Binder design against a Thalassospira 4'-phosphopantetheinyl transferase domain-containing protein

The starting design is a 75-residue minibinder that lays a strand and a helix against a 4'-phosphopantetheinyl transferase domain-containing protein from Thalassospira. All structures and outcomes here are computed, and none is measured.

Target: MLRNLALKHLGPSQAFEVSKEPSGRPVVRLSDKALMASISHSRDLVCVALGCDEQIAVGIDVEFHEPDRNIEGMIRSLGWADVGLSAGAFYNEWCLYEARFKATGITARNEQPEMCVCALAVPAQYSGMLVWASEPSDSSNR

Starting design: MRDVRREIYEIPVDDDGDRLILDPIFERREDGSEELAVPVVIVRSEEELDALAESESPEMSRVLRIARELLKLLR

Folding the sequences together gives this model.
Amino acid sequence: MLRNLALKHLGPSQAFEVSKEPSGRPVVRLSDKALMASISHSRDLVCVALGCDEQIAVGIDVEFHEPDRNIEGMIRSLGWADVGLSAGAFYNEWCLYEARFKATGITARNEQPEMCVCALAVPAQYSGMLVWASEPSDSSNR
Amino acid sequence: MRDVRREIYEIPVDDDGDRLILDPIFERREDGSEELAVPVVIVRSEEELDALAESESPEMSRVLRIARELLKLLR
Repeated sequence: MLRNLALKHLGPSQAFEVSKEPSGRPVVRLSDKALMASISHSRDLVCVALGCDEQIAVGIDVEFHEPDRNIEGMIRSLGWADVGLSAGAFYNEWCLYEARFKATGITARNEQPEMCVCALAVPAQYSGMLVWASEPSDSSNR
Repeated sequence: MRDVRREIYEIPVDDDGDRLILDPIFERREDGSEELAVPVVIVRSEEELDALAESESPEMSRVLRIARELLKLLR
């Protein structure tokens, strides 16, 4: 029951190459187009996202809920006093933070532009977030 | 504009009940048409991608092949 998954910039025999930008950000090149991608893995789970248009910024992050992780210490180190201390609340915010950083390169949580957000379809022991924005932007210096 | 539609496909990959998740995100245009914006692939191993990339439609196969090559960057 799969829908037609046509990529705007990829013809049937069109070659592609994958690489990393100097920042470490994955890129897929198709002819003269460069599409942003994002990759994350945790334990045995791997997640990949591709922006199908040059103007799509994308970020993805997945995290296994480690029972021994020092959540309180991480919250203190990050300055996240407003985040709930339950594992679910922390990992959701952490995944969102990482995904936004991957999409934009911006480290300050309060400086992130508005983006679409979607929870990943991952097992209950994981949290996962996808973010993307399809704004016409000249973020070419990244 | 954030009028989006999401579909989630679970694709069986072996006899052990392992599944690949394909999670395309579509953006809806004002004329009612939909464009694929962000395909997402969730998988437990690169081997699962190899098996599916050879057996699916051309559009599906290209997304999976791109994902497979992207996974090589994790090294």

The binder's third strand pairs with a target strand through backbone hydrogen bonds to V46, V48, L50 and C52. Its second helix covers a hydrophobic face that includes target F16, V18, V28 and I39, while its first two strands reach target W132 and the N-terminal helix. Each step makes substitutions in the binder and is compared with the parent sequence, the best design up to that point.

In the first step, V40→L is predicted to impair binding severely. The valine, on the pairing strand, rests against target L130, whereas leucine meets A49 and L120 instead, and a salt bridge from binder E35 to target K8 disappears. A compact, β-branched side chain probably fits better between the paired strands and their neighbours.

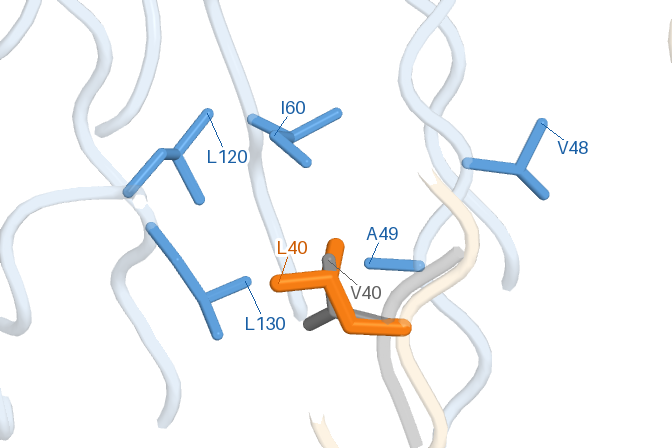
V40→L near target A49, L120 and L130, with the old side chain gray, the new one orange and target residues blue. The close-ups each come from a single predicted structure, whose polar contacts are dashed; a bond that most other predictions lack is treated as absent in the text.

P39→I, one position earlier, is predicted to strengthen binding and enters the parent sequence. Isoleucine keeps the backbone hydrogen bond to target L50 and the packing on C52, though it gives up packing on L50. Binder V38 and V40 gain contacts with target V58 and I60. Isoleucine suits a β-strand far better than proline does, which may help the whole strand settle.

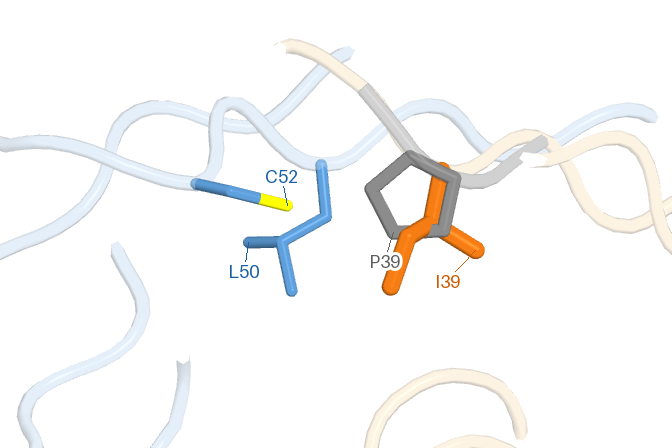
P39→I beside target L50 and C52.

V4→M leaves the ranking about level and is not kept. In the first strand, methionine retains valine's contact with target W132 and also reaches C118, but the extra reach brings no evident benefit.

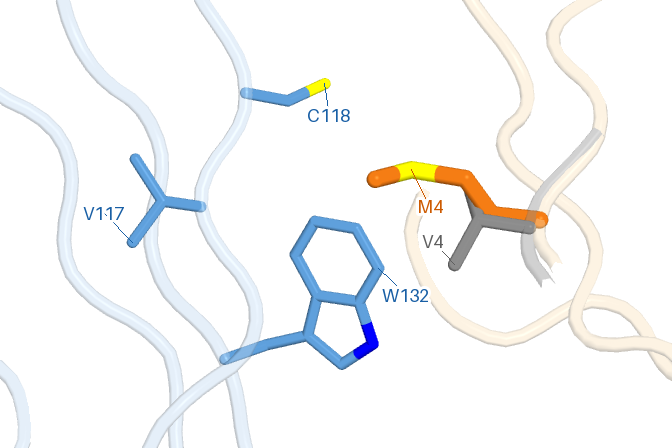
V4→M with target V117, C118 and W132.

With I66→T, the design is a poorer predicted binder. Isoleucine in the second helix touches target F16 and V28, and threonine holds only V28. A smaller side chain bearing a hydroxyl is likely a poor match for this nonpolar patch.

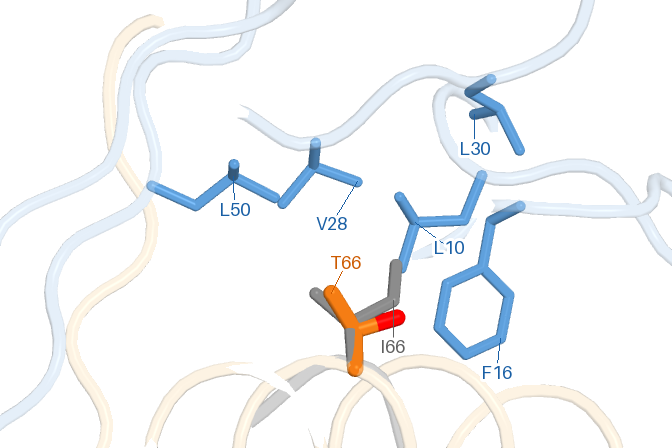
I66→T among target L10, F16, V28, L30 and L50.

The pair V43→A + E69→D ranks higher, and both are carried forward. Position 43, at the end of the pairing strand, keeps its backbone hydrogen bond to target V46, and position 69 in the helix still lies against target F16 and V18. Both side chains shrink with no change of partners, so the contacts do not explain the gain, and neither substitution can be credited alone.

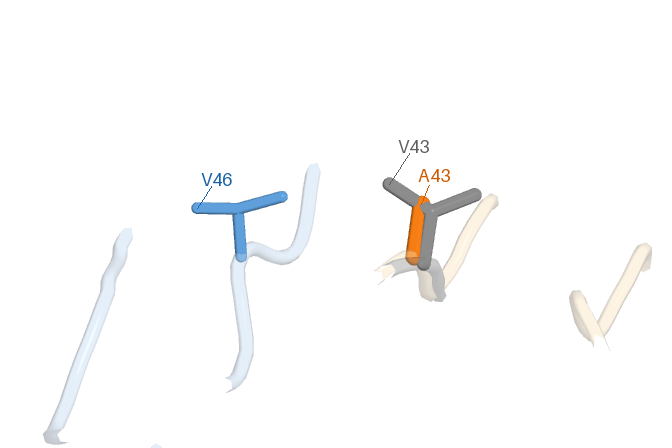
V43→A next to target V46.

I66→A + L70→F is predicted to weaken binding greatly. Alanine keeps target F16 but loses V28. Leucine 70 sits among target V18, V28, A37, I39 and V48; phenylalanine leaves V48 and extends toward P26 and V27. Binder R65 and D69 also lose F16. The ring may pry at the helix while alanine leaves a gap, but the two effects cannot be separated.

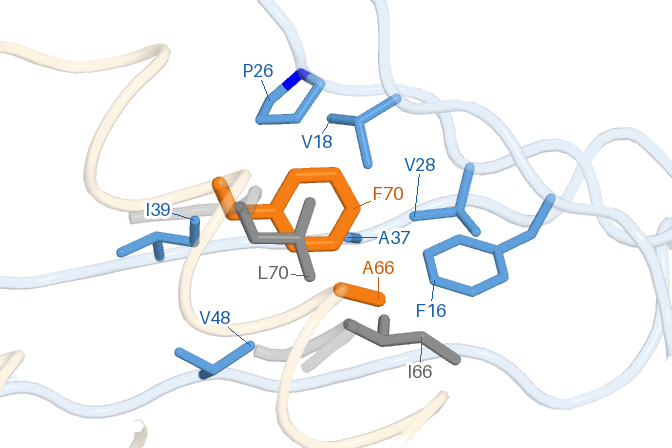
I66→A + L70→F against target F16, V18, P26, V28, A37, I39 and V48.

M1→P makes little difference to predicted binding, and the parent sequence stands. Neither residue at this end of the binder has a lasting contact with the target.

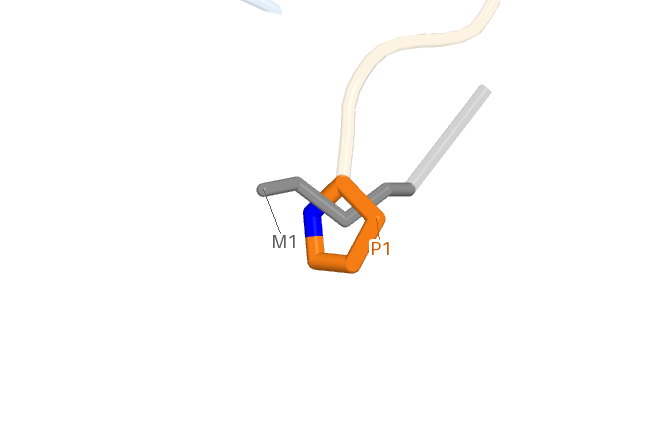
M1→P, with no target residue near enough to draw.

R62→K also ranks about the same and is set aside. From the second helix, arginine hydrogen-bonds to the backbone of target G11 and P12 and leans on S13. Lysine bonds to the backbone of L10 and S13 instead, so one flexible, positive donor seems able to stand in for the other.

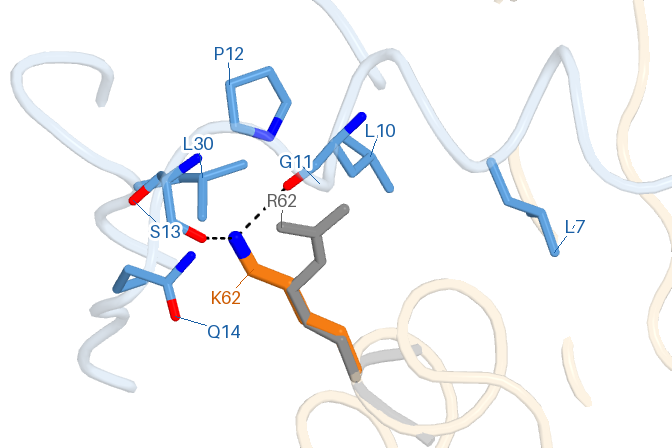
R62→K beside target L10, G11, P12 and S13.

After E35→D, predicted binding is essentially unchanged, and the substitution is dropped. Glutamate on the third strand only grazes target H9, and the shorter aspartate has no stable partner. There appears to be little to lose here.

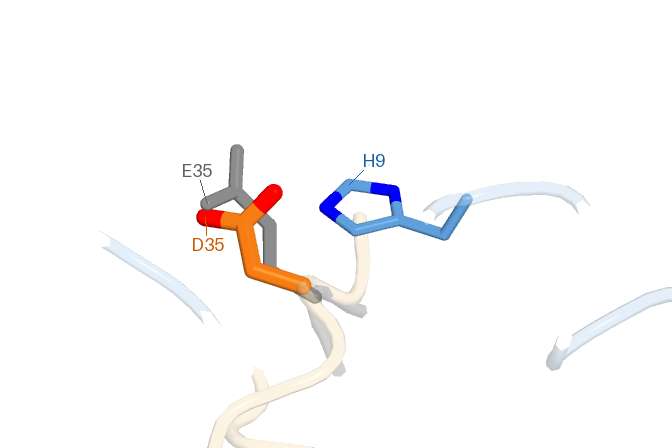
E35→D near target H9.

I42→M ranks lower. Isoleucine on the pairing strand fits against target L45, C47, A121 and V122. Methionine keeps C47 and A121 and picks up L120, but lets go of L45 and V122. A flexible, unbranched chain probably fills this site less well and gives the strand less support.

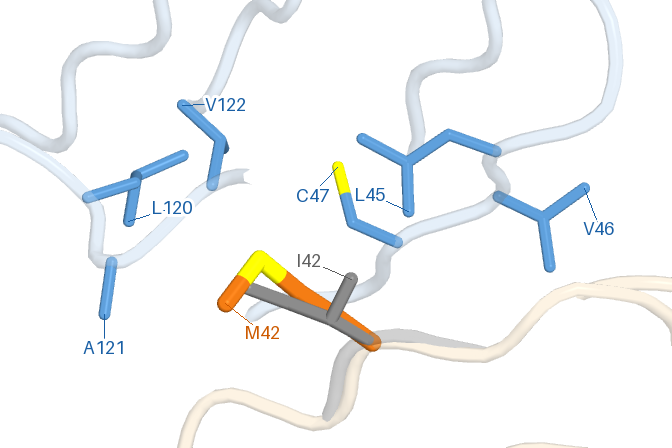
I42→M with target L45, C47, L120, A121 and V122.

V38→A has no clear effect on the ranking and is not adopted. Valine packs against target V58, L130 and W132, while alanine only brushes L50, C52 and L130. Binder I25 and V40 gain contacts with target L130 and L120 respectively, which may offset the loss.

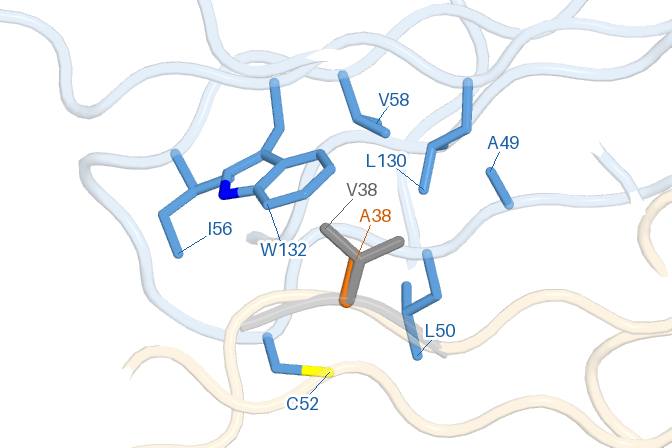
V38→A near target L50, C52, V58, L130 and W132.

R44→I is predicted to impair binding. In the loop after the pairing strand, arginine lightly touches target D44, L45 and V46, and isoleucine only grazes the first two. Binder I42 also loses target A121. Such faint contacts explain little, though removing a positive charge near D44, a salt-bridge partner in the starting design, may be the cost.

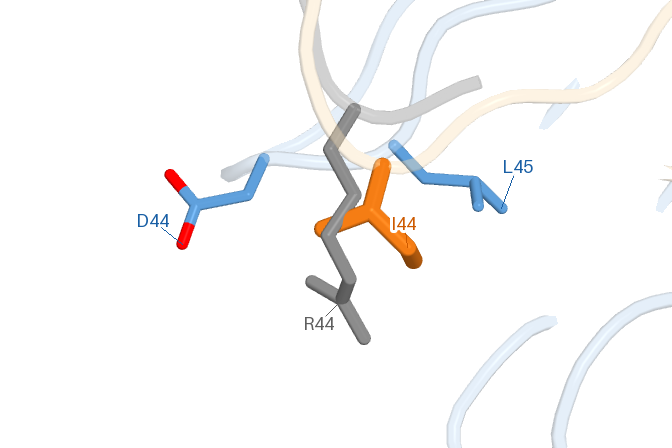
R44→I beside target D44 and L45.

P24→R + L70→N gives a far poorer predicted binder. Position 24, in the second strand, has no persistent target contact before or after. Asparagine at 70 abandons leucine's hydrophobic pocket, keeping only a glancing contact with target I39. The binder shifts, and its R65 and D69 come off target F16. A polar amide facing this pocket is the likelier cause, although the arginine could also disturb the binder's fold.

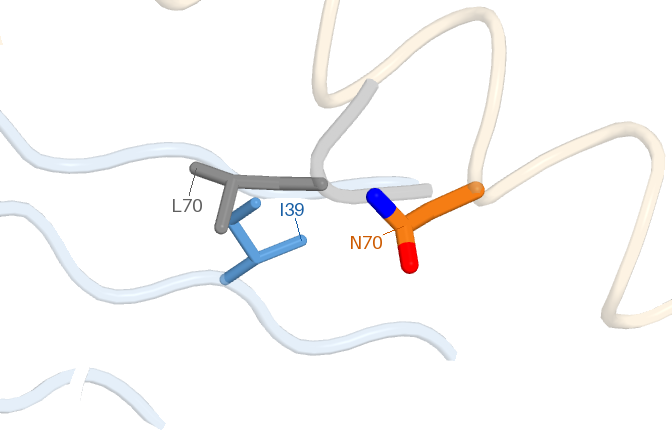
L70→N near target I39, with the old binder laid onto the new pose.

R62→Y is predicted to improve binding and joins the parent sequence. Arginine's hydrogen bonds to the backbone of target G11 and P12 give way to packing against L10, Q14 and F16, with S13 retained. Elsewhere, binder L22 gains target R3 and L7, while binder V40 and I42 each lose some packing. Since lysine changed little, the gain plausibly comes from an aromatic ring covering nonpolar surface beside this loop.

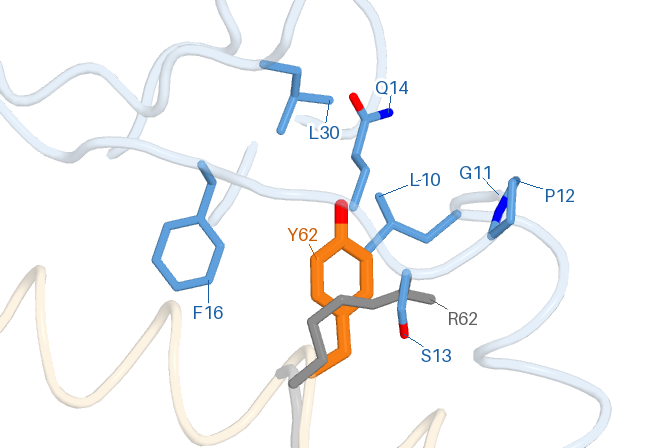
R62→Y with target L10, G11, P12, S13, Q14 and F16.

E59→D is predicted to weaken binding. Glutamate, early in the second helix, lies against target K8, whereas aspartate barely reaches N4, L7 and K8. The charge is the same, so the loss probably reflects shorter reach or aspartate's lower preference for helices.

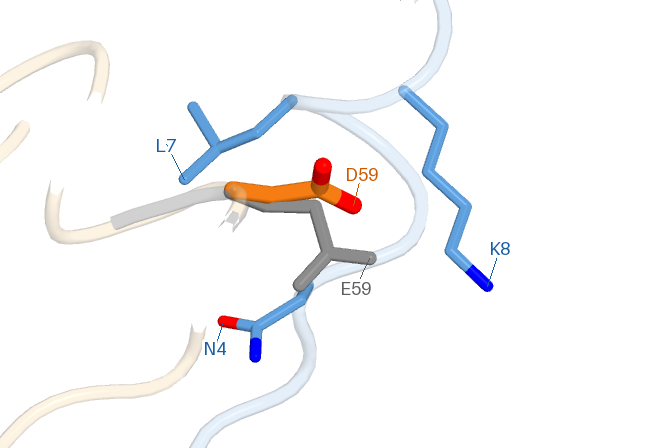
E59→D near target N4, L7 and K8.

The neighbouring M60→G ranks lower. Methionine rests on target R3 and L7, and glycine holds neither; binder Y9 and L22 lose R3 as well. Removing the side chain likely loosens the fit against the target's N-terminal helix, and glycine may destabilize the binder's own helix.

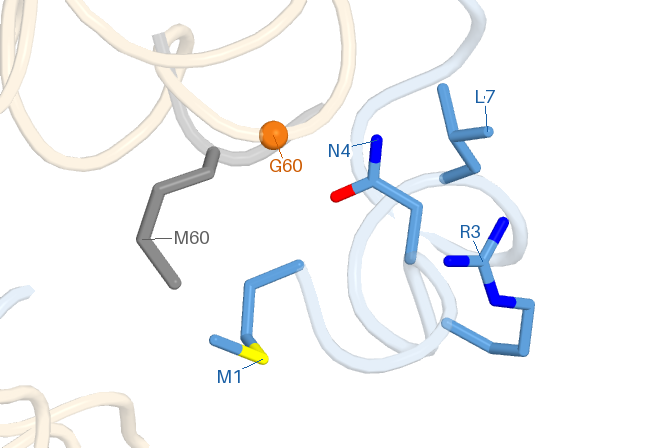
M60→G with target M1, R3, N4 and L7.

The best design overall carries P39→I + V43→A + R62→Y + E69→D. It ranks far higher than the starting design, and its interface is predicted with confidence.

Final design: MRDVRREIYEIPVDDDGDRLILDPIFERREDGSEELAVIVVIARSEEELDALAESESPEMSYVLRIARDLLKLLR

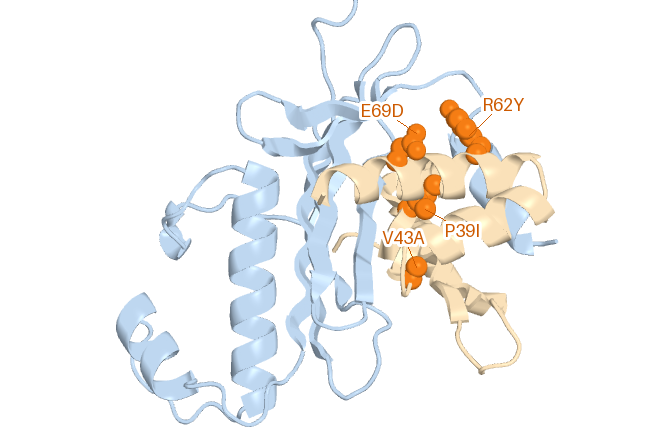
The final complex, with the target pale blue, the binder pale orange and side chains that differ from the start as orange spheres.

Against this target, the predictions favor a paired strand beside a well-packed helix. Binder positions 37, 39, 41 and 43 make the backbone hydrogen bonds to target C52, L50, V48 and V46. Along that strand, β-branched side chains are preferred: isoleucine over proline at 39, valine over leucine at 40 and isoleucine over methionine at 42. Alanine is tolerated at 38, and arginine is preferred to isoleucine at 44, near target D44.

On the helix, the predictions favor tyrosine at 62 against target L10 and F16, isoleucine at 66 over F16 and V28, and glutamate at 59 and methionine at 60 against the target's N-terminal helix. Leucine at 70 is the safest choice for the pocket around target V18, V28 and I39, although its replacements appear only in pairs, as do the retained A43 and D69. Binder L71, L73 and L74 extend this hydrophobic face but are untested, and positions 1, 4 and 35 are indifferent to the substitutions tried. The changes to avoid are polar side chains on the hydrophobic face, extra bulk at 40, and shorter side chains at 59 and 60.